# Designing a minibinder for a nuclear transport factor 2 family protein

Our target is a nuclear transport factor 2 family protein from Actinomycetes.

Target sequence: MGISSERDLVDFLVAYTRDMALSEEEPGVILDRYFVPDFQYRNDGLVIDRQRMIEHVRPVRKNVDRAAMAAGDRSGIEIHEALVREDRIAARWTLRTRLRKGRTFVAEVHMFGRLAPDGRIQRIDQLTRQLDEDR

Starting binder: MNEKERKKLKKLFISVLKKNTDLSDEEIEDEAEDIVDDYYMSRFNGTKDFVKKYPELKEVYEKLQ

Predicted structure:
């Protein structure tokens, strides 16, 4: 079963963000693990289809500083809230990705979503607030 | 994945950088590569931060949407 509890949602957020940024696994395989084929994803009003989600992964993986991620305090995802009720999910987290040339991407995300009957994600509507580095 | 479109986009950003900066050809090449990466990442994170970081690319960015 996919996501059915708060713990499942937290585990998904941790694994998904880590695997997309740091693994060698094909992004489409990762997406298929967690999302139904016809999922709907909207970020800040922008519709993000499967191709666009896949396209952003390679630049992320190319630019991530793996040593800094492994060594850095507060690197990665910090989950502030995660809620699951039936097929509804909601979460708020801060993501810190250490990038080459000493850059850091920092964003706070507010996410609402819906699950398909098999527990994979059918819909996400989220807002992303990029923060100044070193926050 | 779409290397053909990526190369086309990089060439476009190079032309804007040549017009708007005093960077060397090598510096422009490297900067354009980073900008293309930022473009693809911005399509996931929303458009406001790309134009804020690269205001000289606003018109080009809007045409690509």

Every structure and binding outcome here is a computed prediction, not a measurement.

## Around the target's Arg103 and His56

We begin with K53P. The binder's Lys53, in helix 3, sits near another positive charge, the target's Arg103. This substitution probably makes no difference to binding. Proline has no lasting contact with the target, so the repulsion it removes seems to cost little. The starting design remains our reference, the best so far, on which each trial is built.

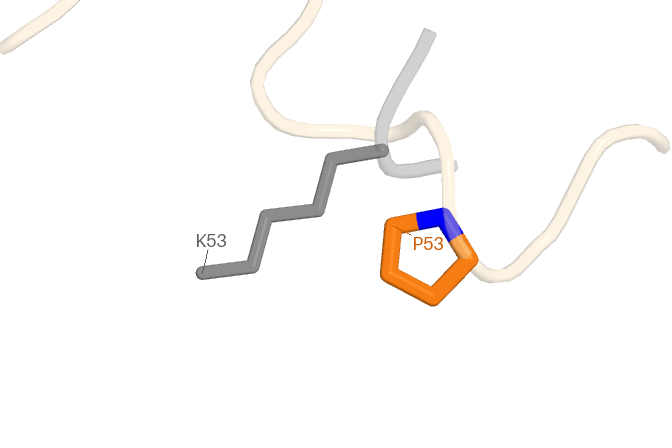
K53P, with the old binder overlaid on the new pose, the old side chain gray and the new orange; target residues, blue in close-ups, are too distant to appear here. Throughout, dashed lines are the polar contacts of just the one model drawn; some don't hold up in repeat predictions, and the text doesn't count them.

Next comes F44V, in binder helix 2. Phe44 rests against the target's Tyr41, Ile48, Met53 and His56, with a backbone hydrogen bond to Asn43. The predicted interface after F44V is far more stable. Valine gives up the target's Tyr41, adds Arg52 and keeps the rest. Perhaps a compact hydrophobic group lets the helix settle better than a large ring does. We carry F44V forward.

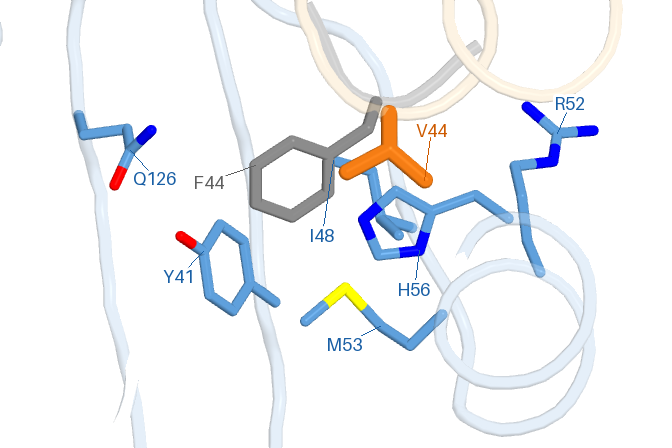
F44V among the target's Tyr41, Ile48, Arg52, Met53 and His56.

Now we combine D38Y, V44T and G46N. The binder's Asp38 forms a salt bridge with target Arg103, Val44 occupies the site we just saw, and Gly46, in a loop, grazes target Asn43 and Asp44. With these substitutions, predicted binding is poorer, and the reference stays. Tyr38 meets target Leu99 and hydrogen-bonds to Arg103, and Asn46 reaches target Phe105, but Thr44 only brushes target Asp44. A polar hydroxyl may suit valine's site badly, though we cannot separate the three effects.

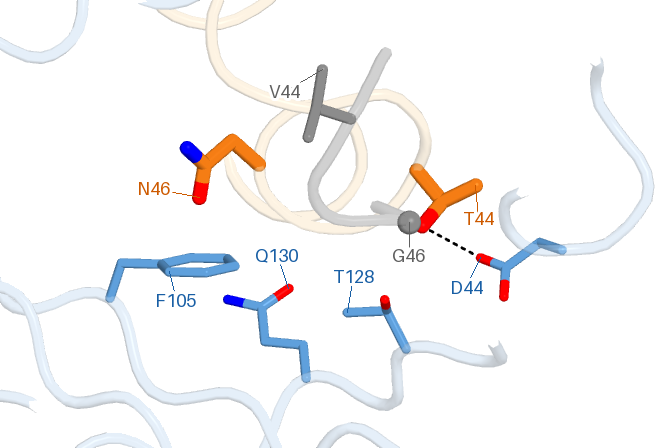
V44T and G46N near target Asp44, Phe105, Thr128 and Gln130, with the old binder overlaid on the new pose.

What about D38N alone, which neutralizes the aspartate paired with target Arg103? In this variant, the binder's computed hold is about unchanged, so we keep the reference. Asn38 has no steady partner, while binder Lys53 now leans on target Arg103 and binder Met1 on target Arg58. That salt bridge appears dispensable.

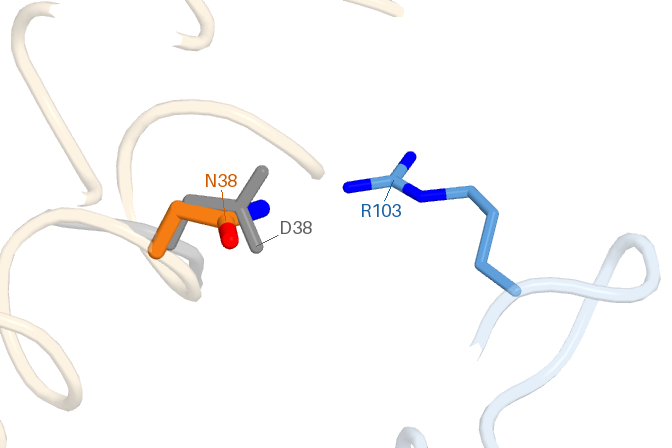
D38N beside the target's Arg103.

## Along the target's surface from Arg52 to Asn63

The next trial is M41W. Met41, in binder helix 2, lies against the target's Pro59 and Val60. With tryptophan here, engagement is expected to be impaired. The ring contacts target His56, Val60 and Phe105 but leaves Pro59. Binder Val44 also loses target Met53, and binder Asn45 loses target Phe105, suggesting that the extra bulk disturbs its neighbours. We keep methionine.

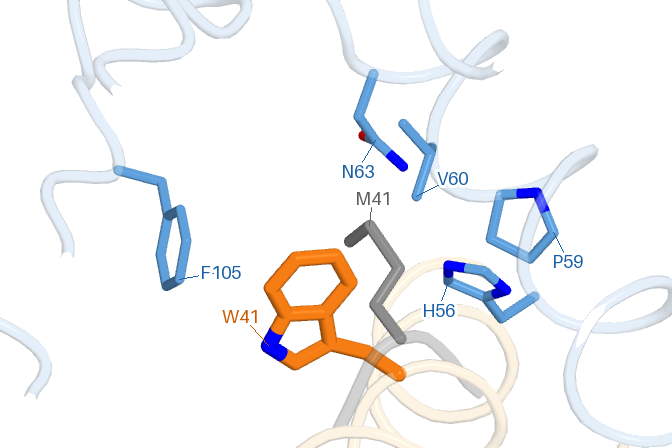
M41W with target His56, Pro59, Val60 and Phe105.

Consider R43D. The binder's Arg43 touches the like-charged target Arg52 and forms a salt bridge with target Glu55. The predicted consequence for complex formation is no real difference, so arginine stays. Asp43 pairs with target Arg52, touches Leu46 and makes a backbone hydrogen bond to target Asn43. Since the Glu55 pairing disappears, we may simply be trading one attraction for another.

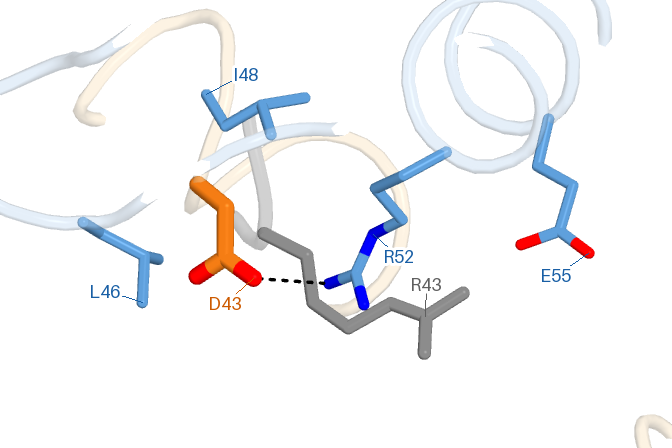
R43D with target Leu46, Ile48, Arg52 and Glu55.

D37K reverses another charge on helix 2. The binder's Asp37 nestles against target Pro59 and Lys62, with a salt bridge to that lysine and a hydrogen bond to Asn63. D37K is predicted to impair binding severely, and we set it aside. The variant cannot be placed on the target with confidence, so we have no new contacts to read. Presumably, lysine both forfeits the aspartate's polar bonds and repels target Lys62.

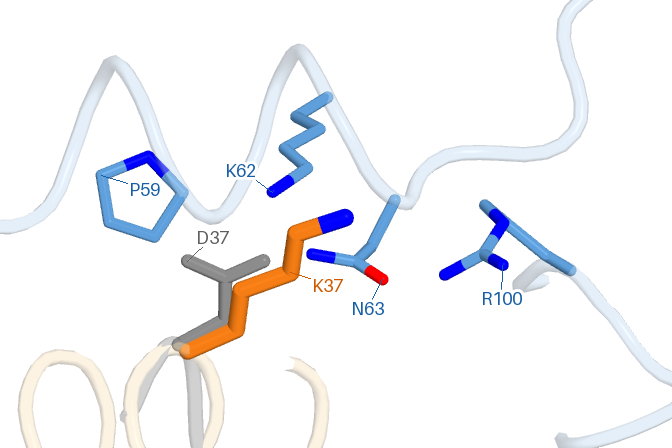
D37K overlaid on the earlier design's pose, near target Pro59, Lys62, Asn63 and Arg100.

With R43E we return to the binder arginine beside target Arg52 and Glu55. The modelled interface is less stable, and the reference stands. Like aspartate, Glu43 touches target Leu46 and pairs with Arg52, but it lacks the backbone bond to target Asn43. The longer acid may fit less comfortably. Notice that a new salt bridge does not guarantee a better prediction.

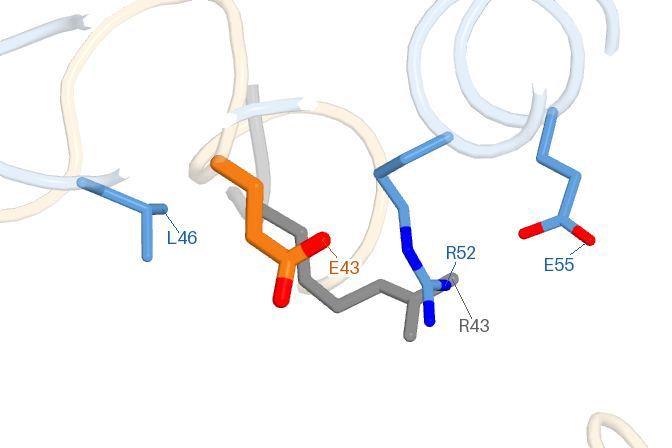
R43E with target Leu46, Arg52 and Glu55.

## The charged edges of the interface

Over in binder helix 1, E5Q replaces a glutamate close to the target's Glu55, another acid. If we make it, binding is expected to be comparable. Gln5 has no persistent target contact, and the original repulsion was probably minor. We retain Glu5.

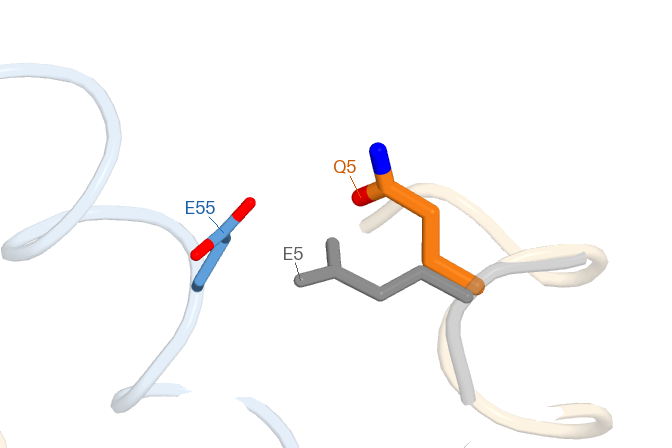
E5Q near the target's Glu55.

On the same helix, E3K changes a glutamate that forms a salt bridge with target Arg58. The binder's predicted hold is essentially unchanged. Lys3 finds no regular partner, so this bridge seems to contribute little, as is common where water competes for the charges. The reference is unaltered.

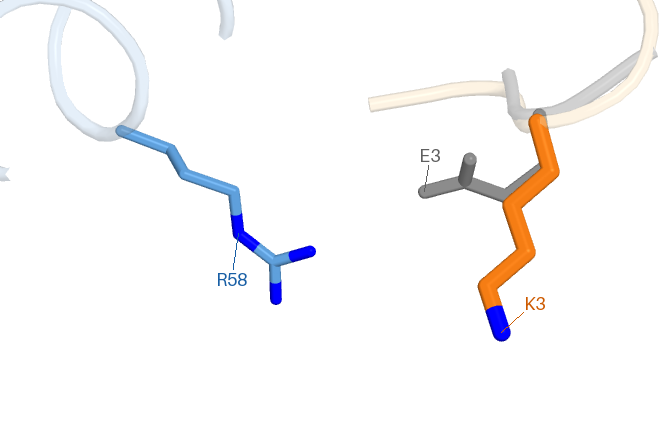
E3K near the target's Arg58.

K53W revisits the binder lysine near target Arg103. If the binder takes on tryptophan, its modelled engagement is greatly impaired. Trp53 lies against Arg103, while binder Glu33 loses its salt bridge to target Lys62. Because proline is tolerated here, the added bulk is a likelier cause than the missing charge, although the contacts hardly explain so large a drop. Lysine stays.

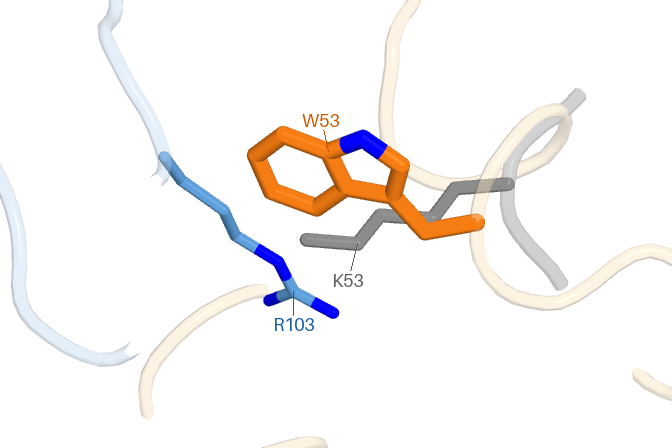
K53W beside the target's Arg103.

Now take Y40K, in helix 2, where the binder's tyrosine covers target Glu55 and Pro59. For complex formation, the computed result is a loss. Lys40 still touches Pro59 but makes no salt bridge with Glu55, and binder Met1 and Glu3 lose their contacts with target Pro59 and Arg58. A broad ring may suit this surface better than a flexible charged chain. We keep tyrosine.

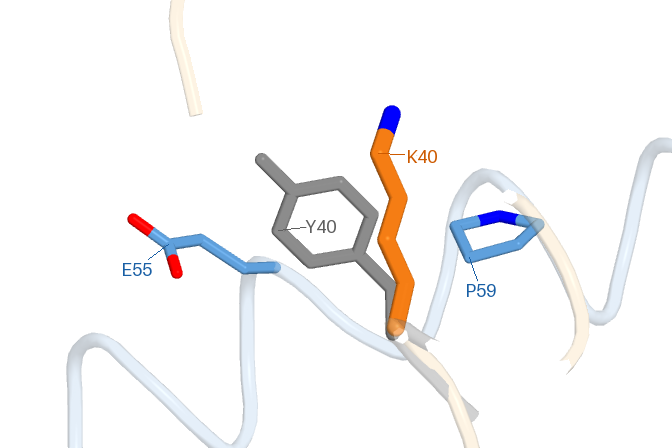
Y40K with target Glu55 and Pro59.

## The target's strands at Phe105 and Gln130

D49I changes a helix 3 aspartate of the binder that rests on target Gln130. This substitution is predicted to improve binding. Ile49 only skims target Leu99, Arg103, Thr104, Phe105 and Gln130, but its surroundings shift. Binder Glu31 and Asp34 take over from Asp38 in pairing with target Arg103, and binder Thr47 replaces Asn45 against target Phe105. The benefit may come from this resettling as much as from the hydrophobic side chain itself. D49I joins F44V in the reference.

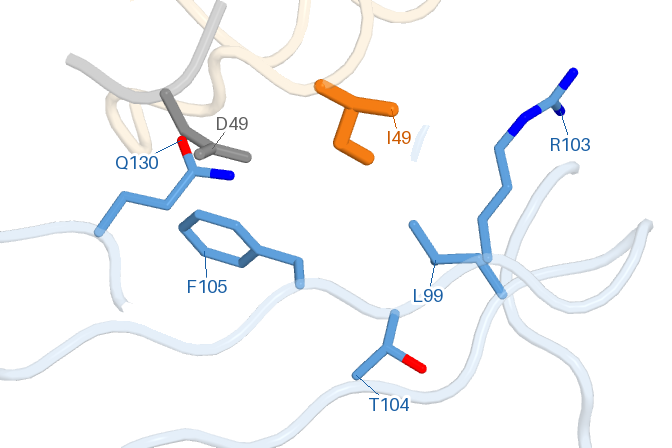
D49I near target Leu99, Arg103, Phe105 and Gln130, with the old binder overlaid on the new pose.

From there we try N45F, T47P and I49P together. Binder Asn45 lightly touches a patch including target His56, Val60 and Phe105, binder Thr47 sits against that phenylalanine, and Ile49 skims the strands. The resulting interface is predicted to be less stable. Phe45 settles on the patch and Pro49 meets target Gln130, but Pro47 has no steady contact, and both new bridges to target Arg103 vanish. Two prolines could distort helix 3, though no single substitution can be blamed. None is kept.

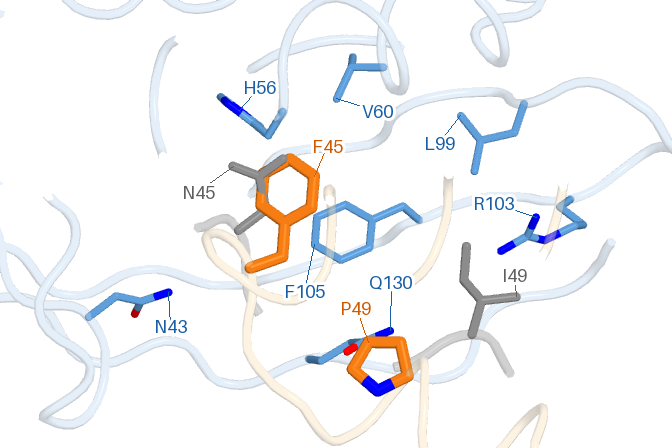
N45F and I49P with target His56, Val60, Arg103, Phe105 and Gln130.

## The contact face of binder helix 2

Our next combination is E33Y, D34H and V44W. Binder Glu33 pairs with target Lys62, Asp34 with target Arg100, Lys101 and Arg103, and Val44 sits among target Ile48, Arg52, Met53 and His56. With these changes, predicted binding is far poorer, and we discard them. No reliable bound arrangement emerges. Removing two acids from a basic surface could be responsible, as could crowding valine's site with tryptophan.

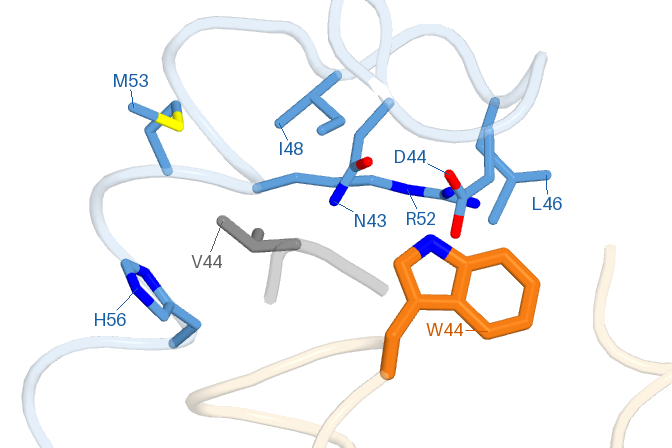
V44W overlaid on the earlier design's pose, among target Ile48, Arg52, Met53 and His56.

Then come R6Y, D30E and V44F. Binder Arg6 lies near the like-charged target Lys62, Asp30 pairs with target Lys101, and Val44 has the partners just named. The binder's computed hold is much weaker, so the reference stands. Tyr6 just grazes target Lys62, which loses its bridge to binder Glu33, while Glu30 preserves the pairing with target Lys101. Phe44 regains its original contacts. Given what F44V does alone, the returning ring is our leading suspect.

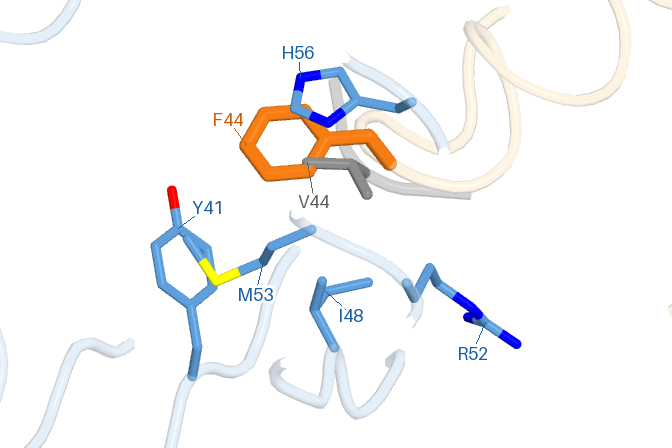
V44F among target Tyr41, Ile48, Arg52, Met53 and His56.

M41L exchanges one hydrophobic side chain for another where the binder meets target Pro59 and Val60. With leucine, engagement is expected to be severely impaired. Leu41 touches the same two residues, so the contacts do not explain the result. Since tryptophan also fares worse, the site may favor methionine's slender, unbranched chain, which we retain.

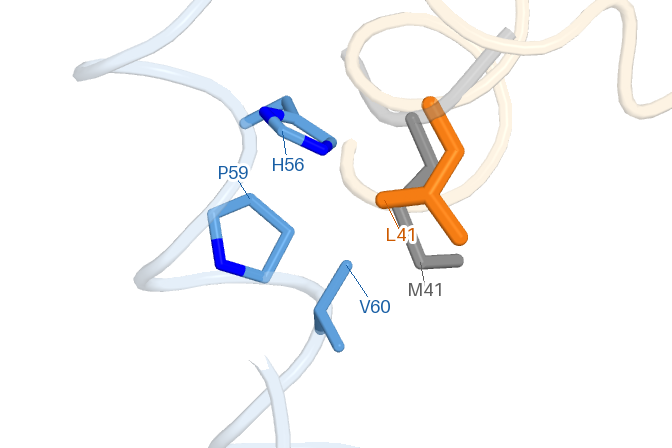
M41L with target His56, Pro59 and Val60.

## Across the target's strands and helices

Now we make D38F, N45L and K48E. In the reference, binder Asp38 has no steady partner, Asn45 brushes the patch around target His56 and Phe105, and Lys48 makes a backbone hydrogen bond to target Gln130. The predicted effect on complex formation is a gain, and all three enter the reference.

Phe38 now rests on target Leu99, and Leu45 on target His56 and Phe105. Glu48 lies against target Gln130 and hydrogen-bonds to its backbone. Binder Ile49 also engages target Phe105 and Gln130 more closely, while binder Asp30 and Glu33 lose their salt bridges. Broader hydrophobic contact plausibly outweighs those losses, but the credit belongs to the group.

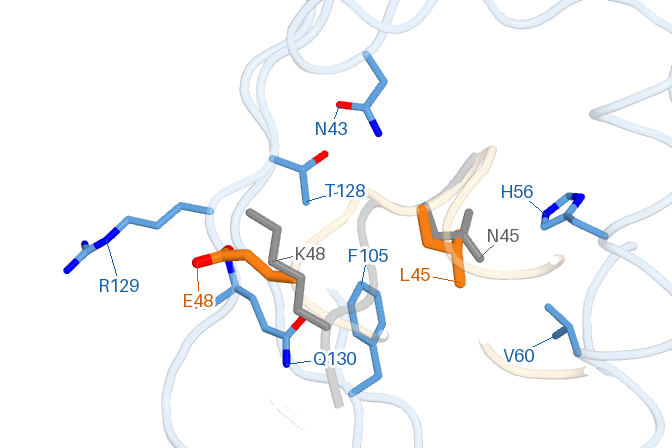
N45L and K48E with target His56, Val60, Phe105 and Gln130.

We turn to E3H, R43E and Y54L. Binder Glu3 pairs with target Arg58, Arg43 contacts target Arg52 and Glu55, and Tyr54, in a loop, grazes target Arg103. Together these substitutions are predicted to weaken binding greatly, and we leave them out. His3 and Leu54 have no lasting contacts, Glu43 again pairs with target Arg52, and binder Glu48 loses its hydrogen bond to target Gln130. R43E, unfavorable alone, may contribute, but we cannot assign it the whole drop.

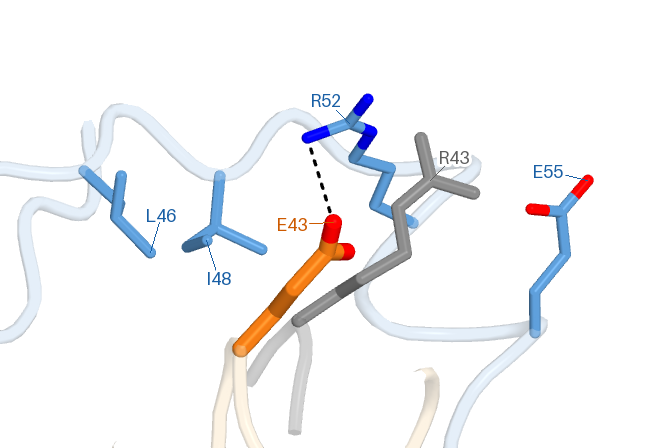
R43E with target Leu46, Ile48, Arg52 and Glu55.

## The whole interface

Our best design carries D38F, F44V, N45L, K48E and D49I. It is predicted to bind far better than the start, with a confidently modelled interface.

Final binder: MNEKERKKLKKLFISVLKKNTDLSDEEIEDEAEDIVDFYYMSRVLGTEIFVKKYPELKEVYEKLQ

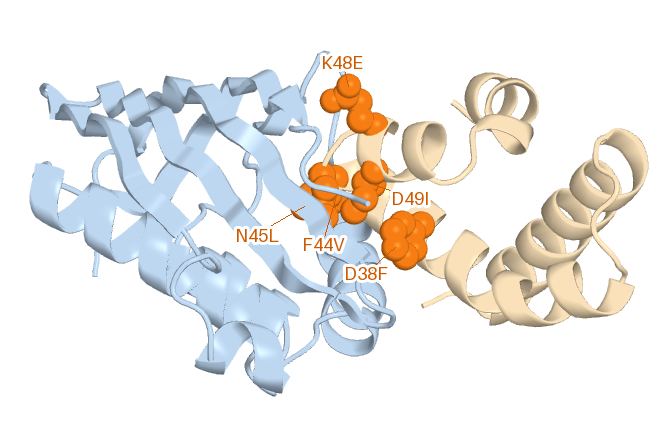
The final complex, with the target pale blue, the binder pale orange and side chains that differ from the start as orange spheres.

So what does this target want? The predictions favor an interface carried by binder helix 2. Position 44 does best with a compact hydrophobic valine against target Ile48, Met53 and His56. Position 41 favors methionine over leucine or tryptophan against target Pro59 and Val60. Beside it, position 40 prefers tyrosine to lysine, and position 37 favors aspartate facing target Lys62 and Asn63.

Toward the target's Leu99, Phe105 and Gln130, the predictions favor isoleucine at binder position 49 and, as a set, Phe38, Leu45 and Glu48. Binder Glu31 and Asp34 complement the basic patch around target Arg103, though neither is tested alone. The charges at binder positions 3, 5 and 53 appear individually dispensable.

The predictions argue against large rings at binder positions 41, 44 and 53, lysine at 37 and glutamate at 43, and more tentatively against prolines at 47 and 49. On this surface, a side chain's fit appears to matter more than simply adding a contact or a salt bridge.